A binder for this cyanobacterial anti-sigma factor antagonist faces a mixed surface, where greasy helical patches lie beside charged and hydroxyl-bearing side chains. The chemical problem is to cover the hydrocarbon without leaving polar groups stripped of water and short of partners.

The target sequence is: MTSYQNLQTICPETSLTAANAAEFSQLLTQTIRESEVNKILINLKKVELVDSAAVVALVKATRLAKSQGKDLGLVSVNSQVRMVLELTQLDRFVQIYRDEADFLGYRYELMAA

The starting binder, an 83-residue miniprotein, is: SEEERFKKRVRAFRALLKLSAKNLAKGDKELLEKLDKIAEKYTEKMKKGRNMSPEEILDLRVEAYDELAEVAEEYKKKKKKKQ

Predicted complex (target, then binder):
Amino acid sequence: MTSYQNLQTICPETSLTAANAAEFSQLLTQTIRESEVNKILINLKKVELVDSAAVVALVKATRLAKSQGKDLGLVSVNSQVRMVLELTQLDRFVQIYRDEADFLGYRYELMAA
Amino acid sequence: SEEERFKKRVRAFRALLKLSAKNLAKGDKELLEKLDKIAEKYTEKMKKGRNMSPEEILDLRVEAYDELAEVAEEYKKKKKKKQ
């Protein structure tokens, strides 16, 4: 269990496609259901490419997190993956943050100052 | 333009489904043909859905991928039994 700074992070080791989507989706589901903290971050820094399987896994995870009252966010999204999220409309349902501090609220404190 | 943005979304929808089909087929040409037909079916639905909301577009994508995965799984079970 990783509850450091009220955050649990998942960092996939490689691009997310149909080849590994079932394992990824299972990890997301388990993490969301079992997390004792309300903030779950997916760090996509090692993810260079996504296909429909990854988008579907993220849609289902976003809906599950919402049903459990938890926040799901993305960081380290490269330009190619960001374009996929925008073209599939997923960016309207899951927020992309600049970094971990932004997800935890650091950006709001900076704007208020 | 709106028309060009829609065409881009349709192309992306198709490309991402076709990539998933290729990854599910893992070099099996018979399976790839089956999955490509499904991808084309859903791409045609996407083309007819110009006025779909973002949520409806995501629902269609979920439906499309779930069918690809289901057909691929059934095909692999059937092929394993024949061998």
């Amino acid at each position: 269990m990783t509850s450091y700074q009220n955050l649990q992070t998942i960092c996939p080791e490689t691009s997310l496609t149909a080849a590994n989507a079932a394992e990824f989706s299972q990890l997301l589901t388990q993490t969301i259901r079992e997390s004792e903290v309300n903030k779950i971050l997916i760090n996509l820094k090692k993810v260079e490419l996504v296909d429909s399987a990854a988008v579907v896994a993220l849609v289902k995870a976003t809906r599950l997190a919402k049903s459990q009252g938890k926040d799901l966010g993305l960081v380290s999204v490269n330009s190619q993956v960001r374009m996929v999220l925008e073209l599939t409309q997923l960016d309207r349902f899951v927020q992309i943050y600049r970094d971990e501090a932004d997800f935890l609220g650091y950006r709001y404190e900076l704007m208020a100052a | 333009s709106e028309e060009e943005r829609f065409k881009k979304r349709v192309r992306a929808f198709r490309a991402l489904l076709k990539l998933s089909a290729k990854n599910l087929a893992k070099g099996d040409k018979e399976l790839l043909e089956k999955l490509d037909k499904i991808a084309e079916k859903y791409t045609e639905k996407m083309k007819k859905g110009r006025n779909m909301s973002p949520e409806e577009i995501l629902d269609l994508r979920v439906e499309a991928y779930d069918e690809l995965a289901e057909v691929a799984e059934e095909y692999k079970k059937k092929k394993k039994k024949k061998q």

All structures and binding outcomes here come from computation, and none has been measured. The binder meets the target with its first and third helices. Mutations always refer to the binder, and each mutant is built from and compared with the current lead, initially the starting design.

For L to Q at position 16, the model expects binding to fall sharply. In the first helix, L16 rests against the target's D51, S52 and V84, whereas glutamine only grazes them, and the nearby S20 loses a hydrogen bond to the target's A53 backbone. An amide seems a poor substitute for leucine's hydrocarbon here.

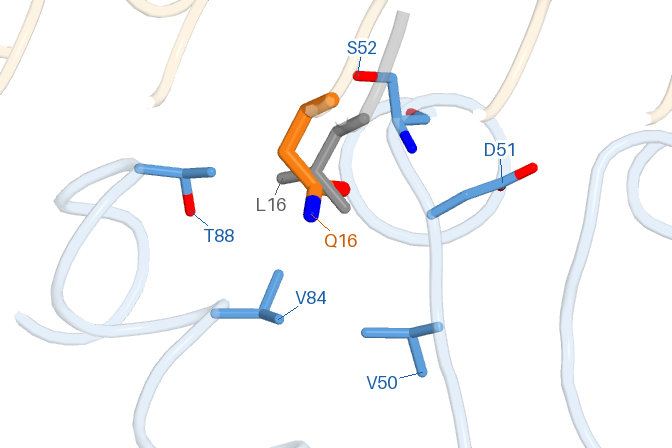
L to Q at position 16 near the target's D51, S52 and V84, with the old side chain gray, the new one orange and the target blue. Dashes in these pictures mark polar contacts in a single prediction; only those that persist from model to model count as bonds in the text.

With P to T at position 54, R to L at 61 and E to K at 74, predicted binding comes out much stronger. In the third helix, T54 gives up proline's contacts with the target's R92 and F93 but hydrogen-bonds to its Q89. L61 keeps arginine's packing on the target's S52 and V55 without bringing a charge into the interface, and S52 trades its hydrogen bond with R61 for one with the binder's S20. Position 74 makes no lasting contact. The credit cannot be divided, and all three mutations enter the current lead.

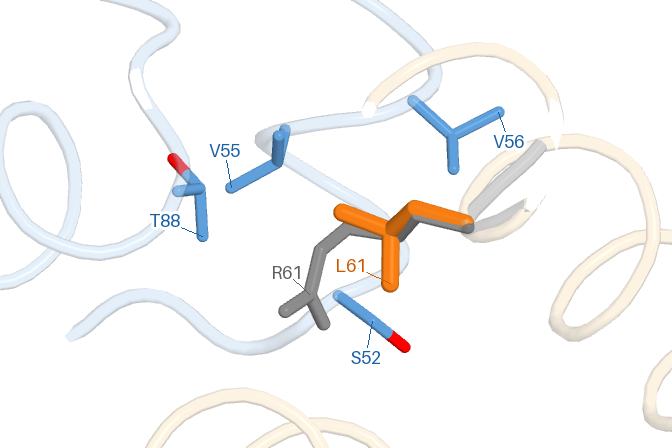
R to L at position 61, with the target's S52, V55, V56 and T88.

The predicted status of E to A at position 70 is affinity retained. Neither residue engages the target, so this charge appears dispensable. The current lead keeps E70.

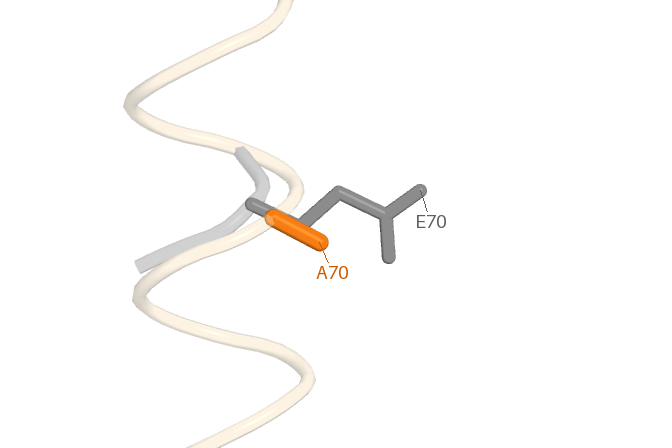
E to A at position 70, with no target residue close enough to draw.

As far as modelled binding goes, L to I at position 58 is strongly detrimental. Leucine nestles against the target's V59, L90 and F93; isoleucine misses L90, and the binder's E55 loses touch with F93. Since the two are isomers, the patch probably selects for shape as well as greasiness.

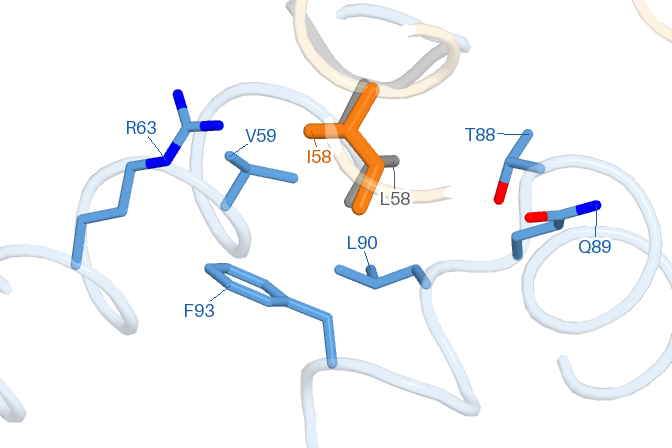
L to I at position 58, with the target's V59, L90 and F93.

In the mutant with L to K at position 16, L to V at 19 and N to S at 23, predicted recognition is far poorer. The model finds no dependable bound arrangement. The original residues all touch the target's D51, N23 through a hydrogen bond, so adding a charge and shortening two side chains may undo this region together.

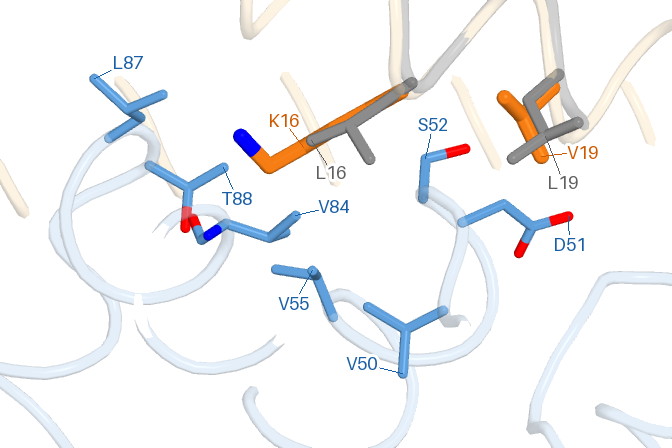
L to K at 16 and L to V at 19, overlaid on the earlier pose near the target's D51, S52 and V84.

For D to K at position 66, the model expects a steep fall in binding. D66 forms a salt bridge with the target's K60, while lysine finds no partner. The reversal presumably turns attraction into repulsion.

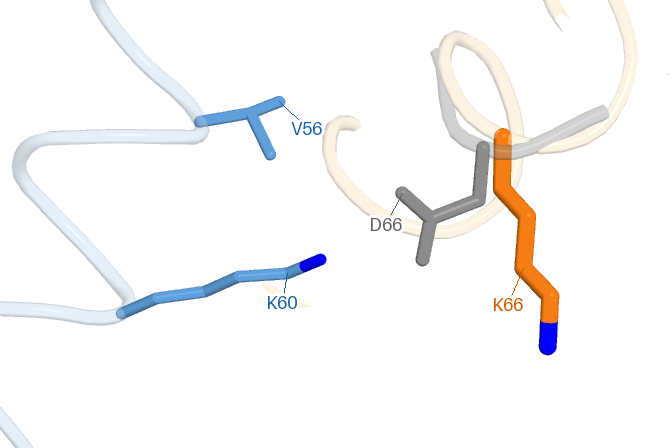
D to K at position 66, with the target's V56 and K60.

With L to Q at position 16, N to R at 23 and L to W at 24, binding is predicted to come out weaker. Q16 hydrogen-bonds to the target's S52 but leaves its V84, R23 forms a salt bridge with its D51, and W24 adds a bond to its A18 backbone. Meanwhile the binder's S20 loses its bonds to S52. The new polar contacts apparently fail to repay those they displace.

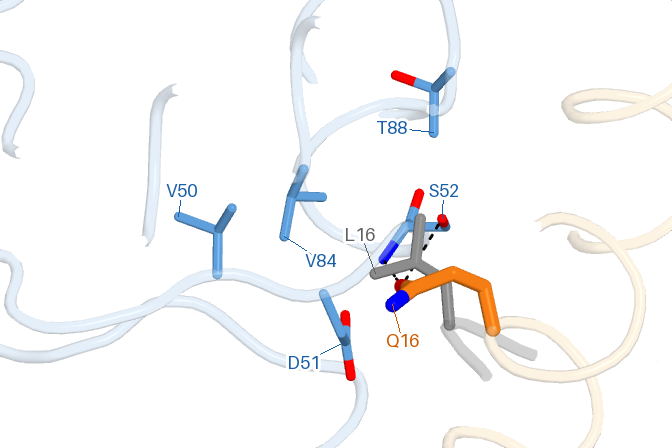
L to Q at position 16, with the target's V50, D51, S52 and V84.

For the combination of A to F at position 12, A to K at 15 and E to K at 70, affinity is predicted to be greatly diminished. F12 keeps alanine's contact with the target's L87 and adds T88, while neither lysine touches the target steadily. The contacts do not explain the loss, though a rigid ring or the extra positive charge could be responsible.

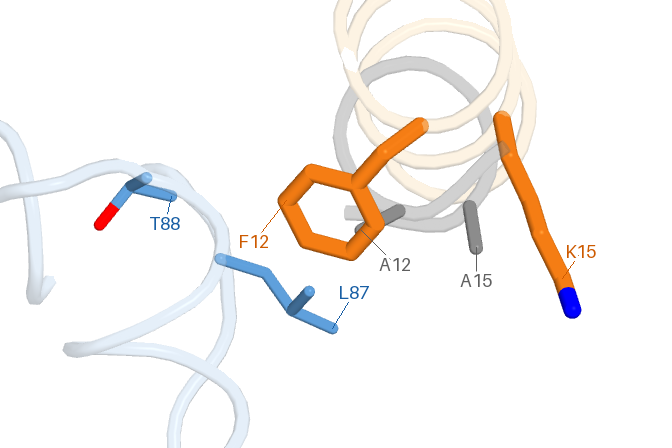
A to F at 12 and A to K at 15, with the target's L87 and T88.

As far as predicted binding goes, the set of R to I at position 5, K to R at 7 and K to A at 80 is neutral. These positions stay clear of the target before and after, which likely explains the tolerance. None of the mutations is kept.

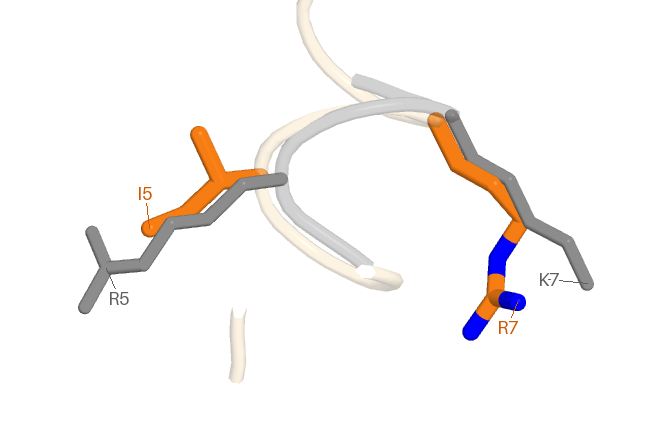
R to I at 5 and K to R at 7, with no target residue within drawing range.

In the mutant with V to H at position 62, modelled recognition is much poorer. V62 sits against the target's V56 and V59, and with histidine no reliable complex emerges. A larger, polar ring plausibly cannot fit this close meeting of valines.

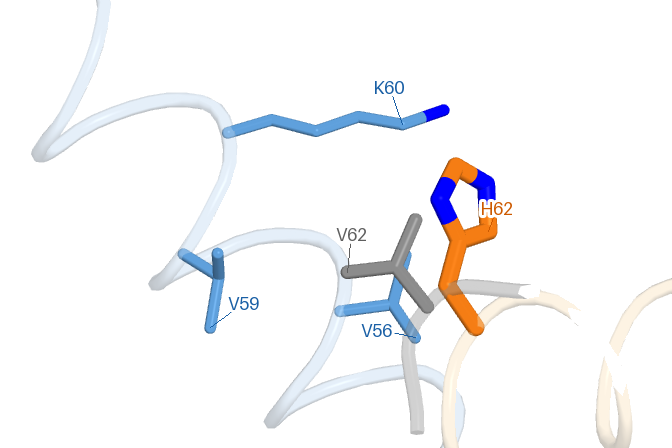
V to H at position 62, with the target's V56, V59 and K60.

For T to M at position 54, E to D at 55 and D to V at 59, the model expects binding to drop heavily. It cannot place the binder with confidence. The mutations remove the hydroxyl that bonds to the target's Q89, shorten one acid paired with its R63 and eliminate the other, and any of these may contribute.

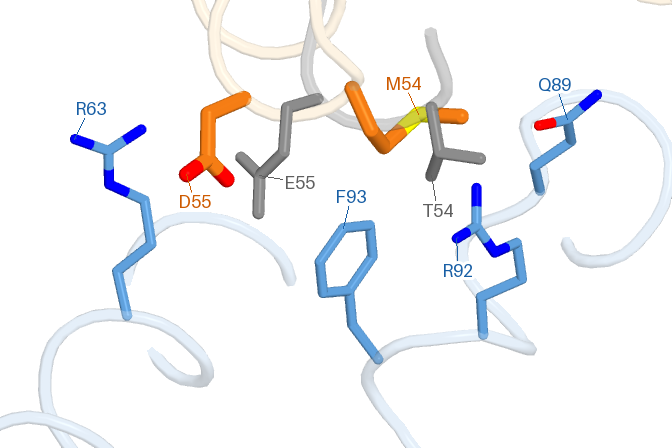
T to M at 54 and E to D at 55, with the target's R63, Q89, R92 and F93.

With S to I at position 20, computed binding comes out far weaker, and the docking is uncertain. S20 hydrogen-bonds to the target's D51 and S52 and to the backbone of S52 and A53. Isoleucine has no hydroxyl to offer and probably crowds this polar niche.

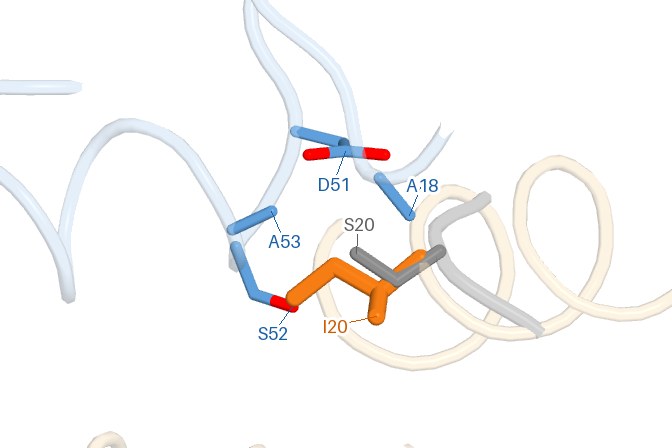
S to I at position 20, overlaid on the earlier pose beside the target's D51, S52 and A53.

After L to F at position 19, N to Q at 23 and E to V at 55, predicted affinity is retained. F19 covers the target's L49 and D51 as leucine does. Q23 loses the hydrogen bond to D51, and V55 of the binder loses the salt bridge to the target's R63. Those bonds seem expendable in this combination, although compensation is possible. The current lead stands.

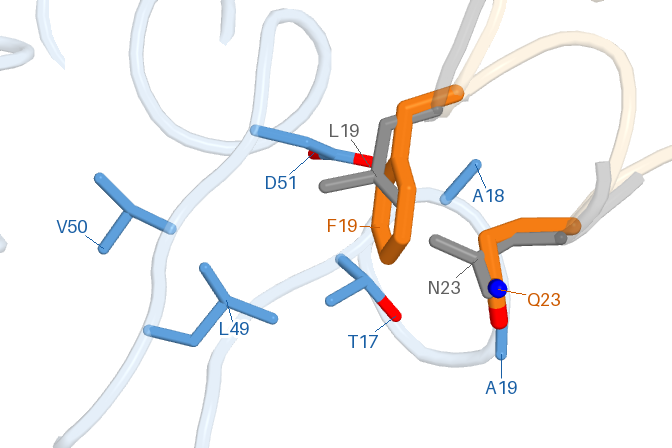
L to F at 19 and N to Q at 23, with the target's A18, L49 and D51.

As far as modelled binding goes, combining L to Q at position 19, L to I at 24 and D to S at 59 is highly detrimental. Q19 leaves the target's L49 and D51, I24 leaves its A18, and S59 reduces the salt bridge with its R63 to a hydrogen bond. S20 also lets go of D51, so the damage may be spread over both contacting helices.

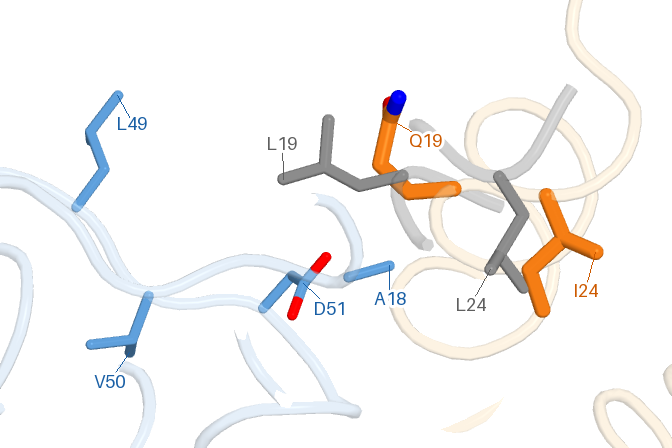
L to Q at 19 and L to I at 24, with the target's A18, L49 and D51.

In the mutant with A to E at position 12, predicted recognition is far poorer. Glutamate still touches the target's L87, as alanine does. The likely cost is a carboxylate held against hydrocarbon with no countercharge.

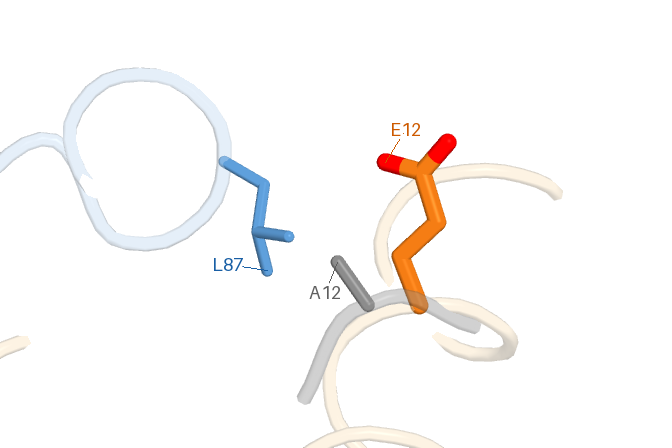
A to E at position 12, with the target's L87.

For L to I at position 17, S to A at 20 and L to F at 58, the model expects binding to fall a long way. Position 17 only brushes the target's S52 either way, and F58 keeps leucine's partners while adding the target's Q89. A20 touches the target's D51 but forfeits serine's hydrogen bonds, a plausible cause that this mutant does not isolate.

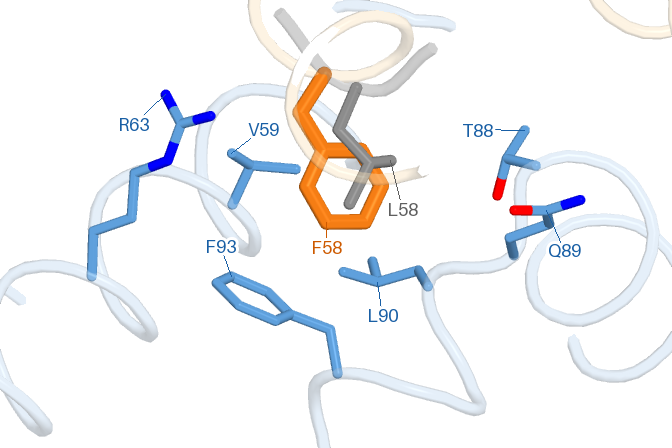
L to F at position 58, with the target's V59, Q89, L90 and F93.

With N to D at position 23, predicted binding comes out weaker. Asparagine donates a hydrogen bond to the target's D51, whereas aspartate cannot and merely skims the loop from T17 to A19. Because glutamine loses the same bond in a tolerated mutant, repulsion between the acids may matter more than the missing bond.

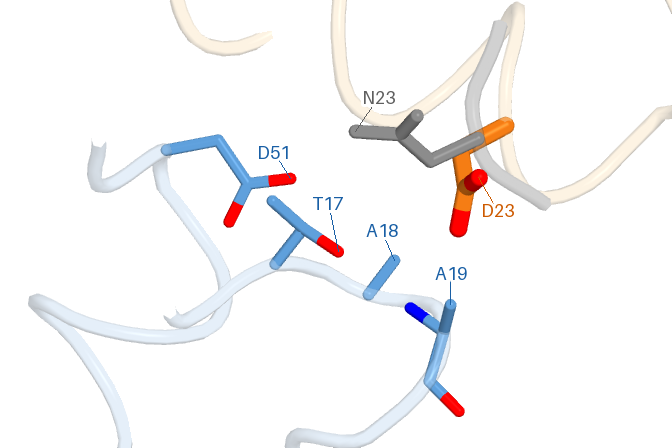
N to D at position 23, with the target's T17, A18, A19 and D51.

The predicted status of A to M at position 12 is affinity improved. Alanine reaches only the target's L87, but methionine spreads over M83, V84 and L87. The binder's K8 and R9 also settle onto L87, and L16 gains a backbone-to-backbone hydrogen bond with the target's S52. A flexible, nonpolar chain seems to follow this patch in a way that glutamate, and perhaps phenylalanine, cannot. This mutant becomes the current lead.

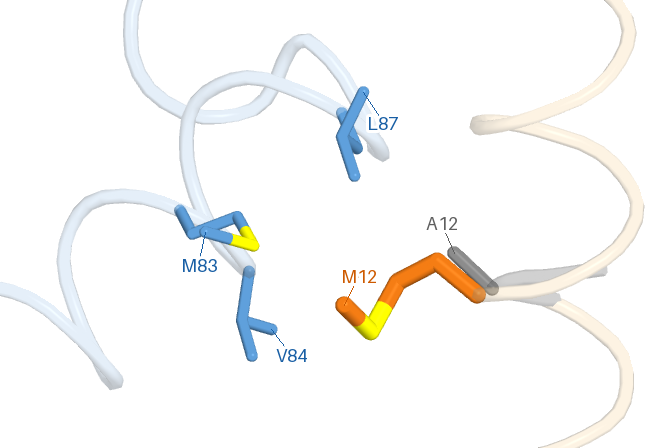
A to M at position 12, with the target's M83, V84 and L87.

The best design overall carries M12, T54, L61 and K74, and is predicted to bind far better than the start, with a confidently modelled interface.

Its sequence is: SEEERFKKRVRMFRALLKLSAKNLAKGDKELLEKLDKIAEKYTEKMKKGRNMSTEEILDLLVEAYDELAEVAEKYKKKKKKKQ

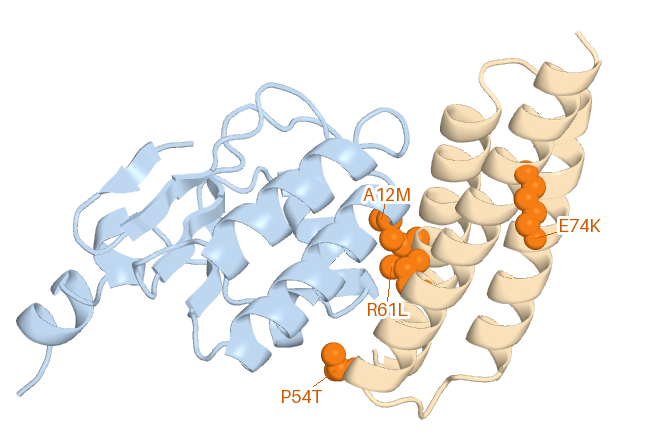
The final complex, with the target pale blue, the binder pale orange and side chains that differ from the start as orange spheres.

The predictions favor nonpolar side chains of the right shape at binder positions 12, 16, 58 and 62: methionine over the target's M83, V84 and L87, leucine against V84, leucine on V59, L90 and F93, and valine against V56 and V59. They favor a small hydroxyl at 20 for the target's D51 to A53 segment, a neutral amide at 23 beside D51, and an acid at 66 opposite K60. Support for T54, L61, a hydrophobe at 19 and an acid at 59 comes only from combined mutations, while positions 5, 7, 70 and 80 accept the substitutions in the neutral mutants. The features to avoid are an acid at 12 or 23, a polar residue at 16, isoleucine at 20 or 58, a bulky polar ring at 62 and a positive charge at 66.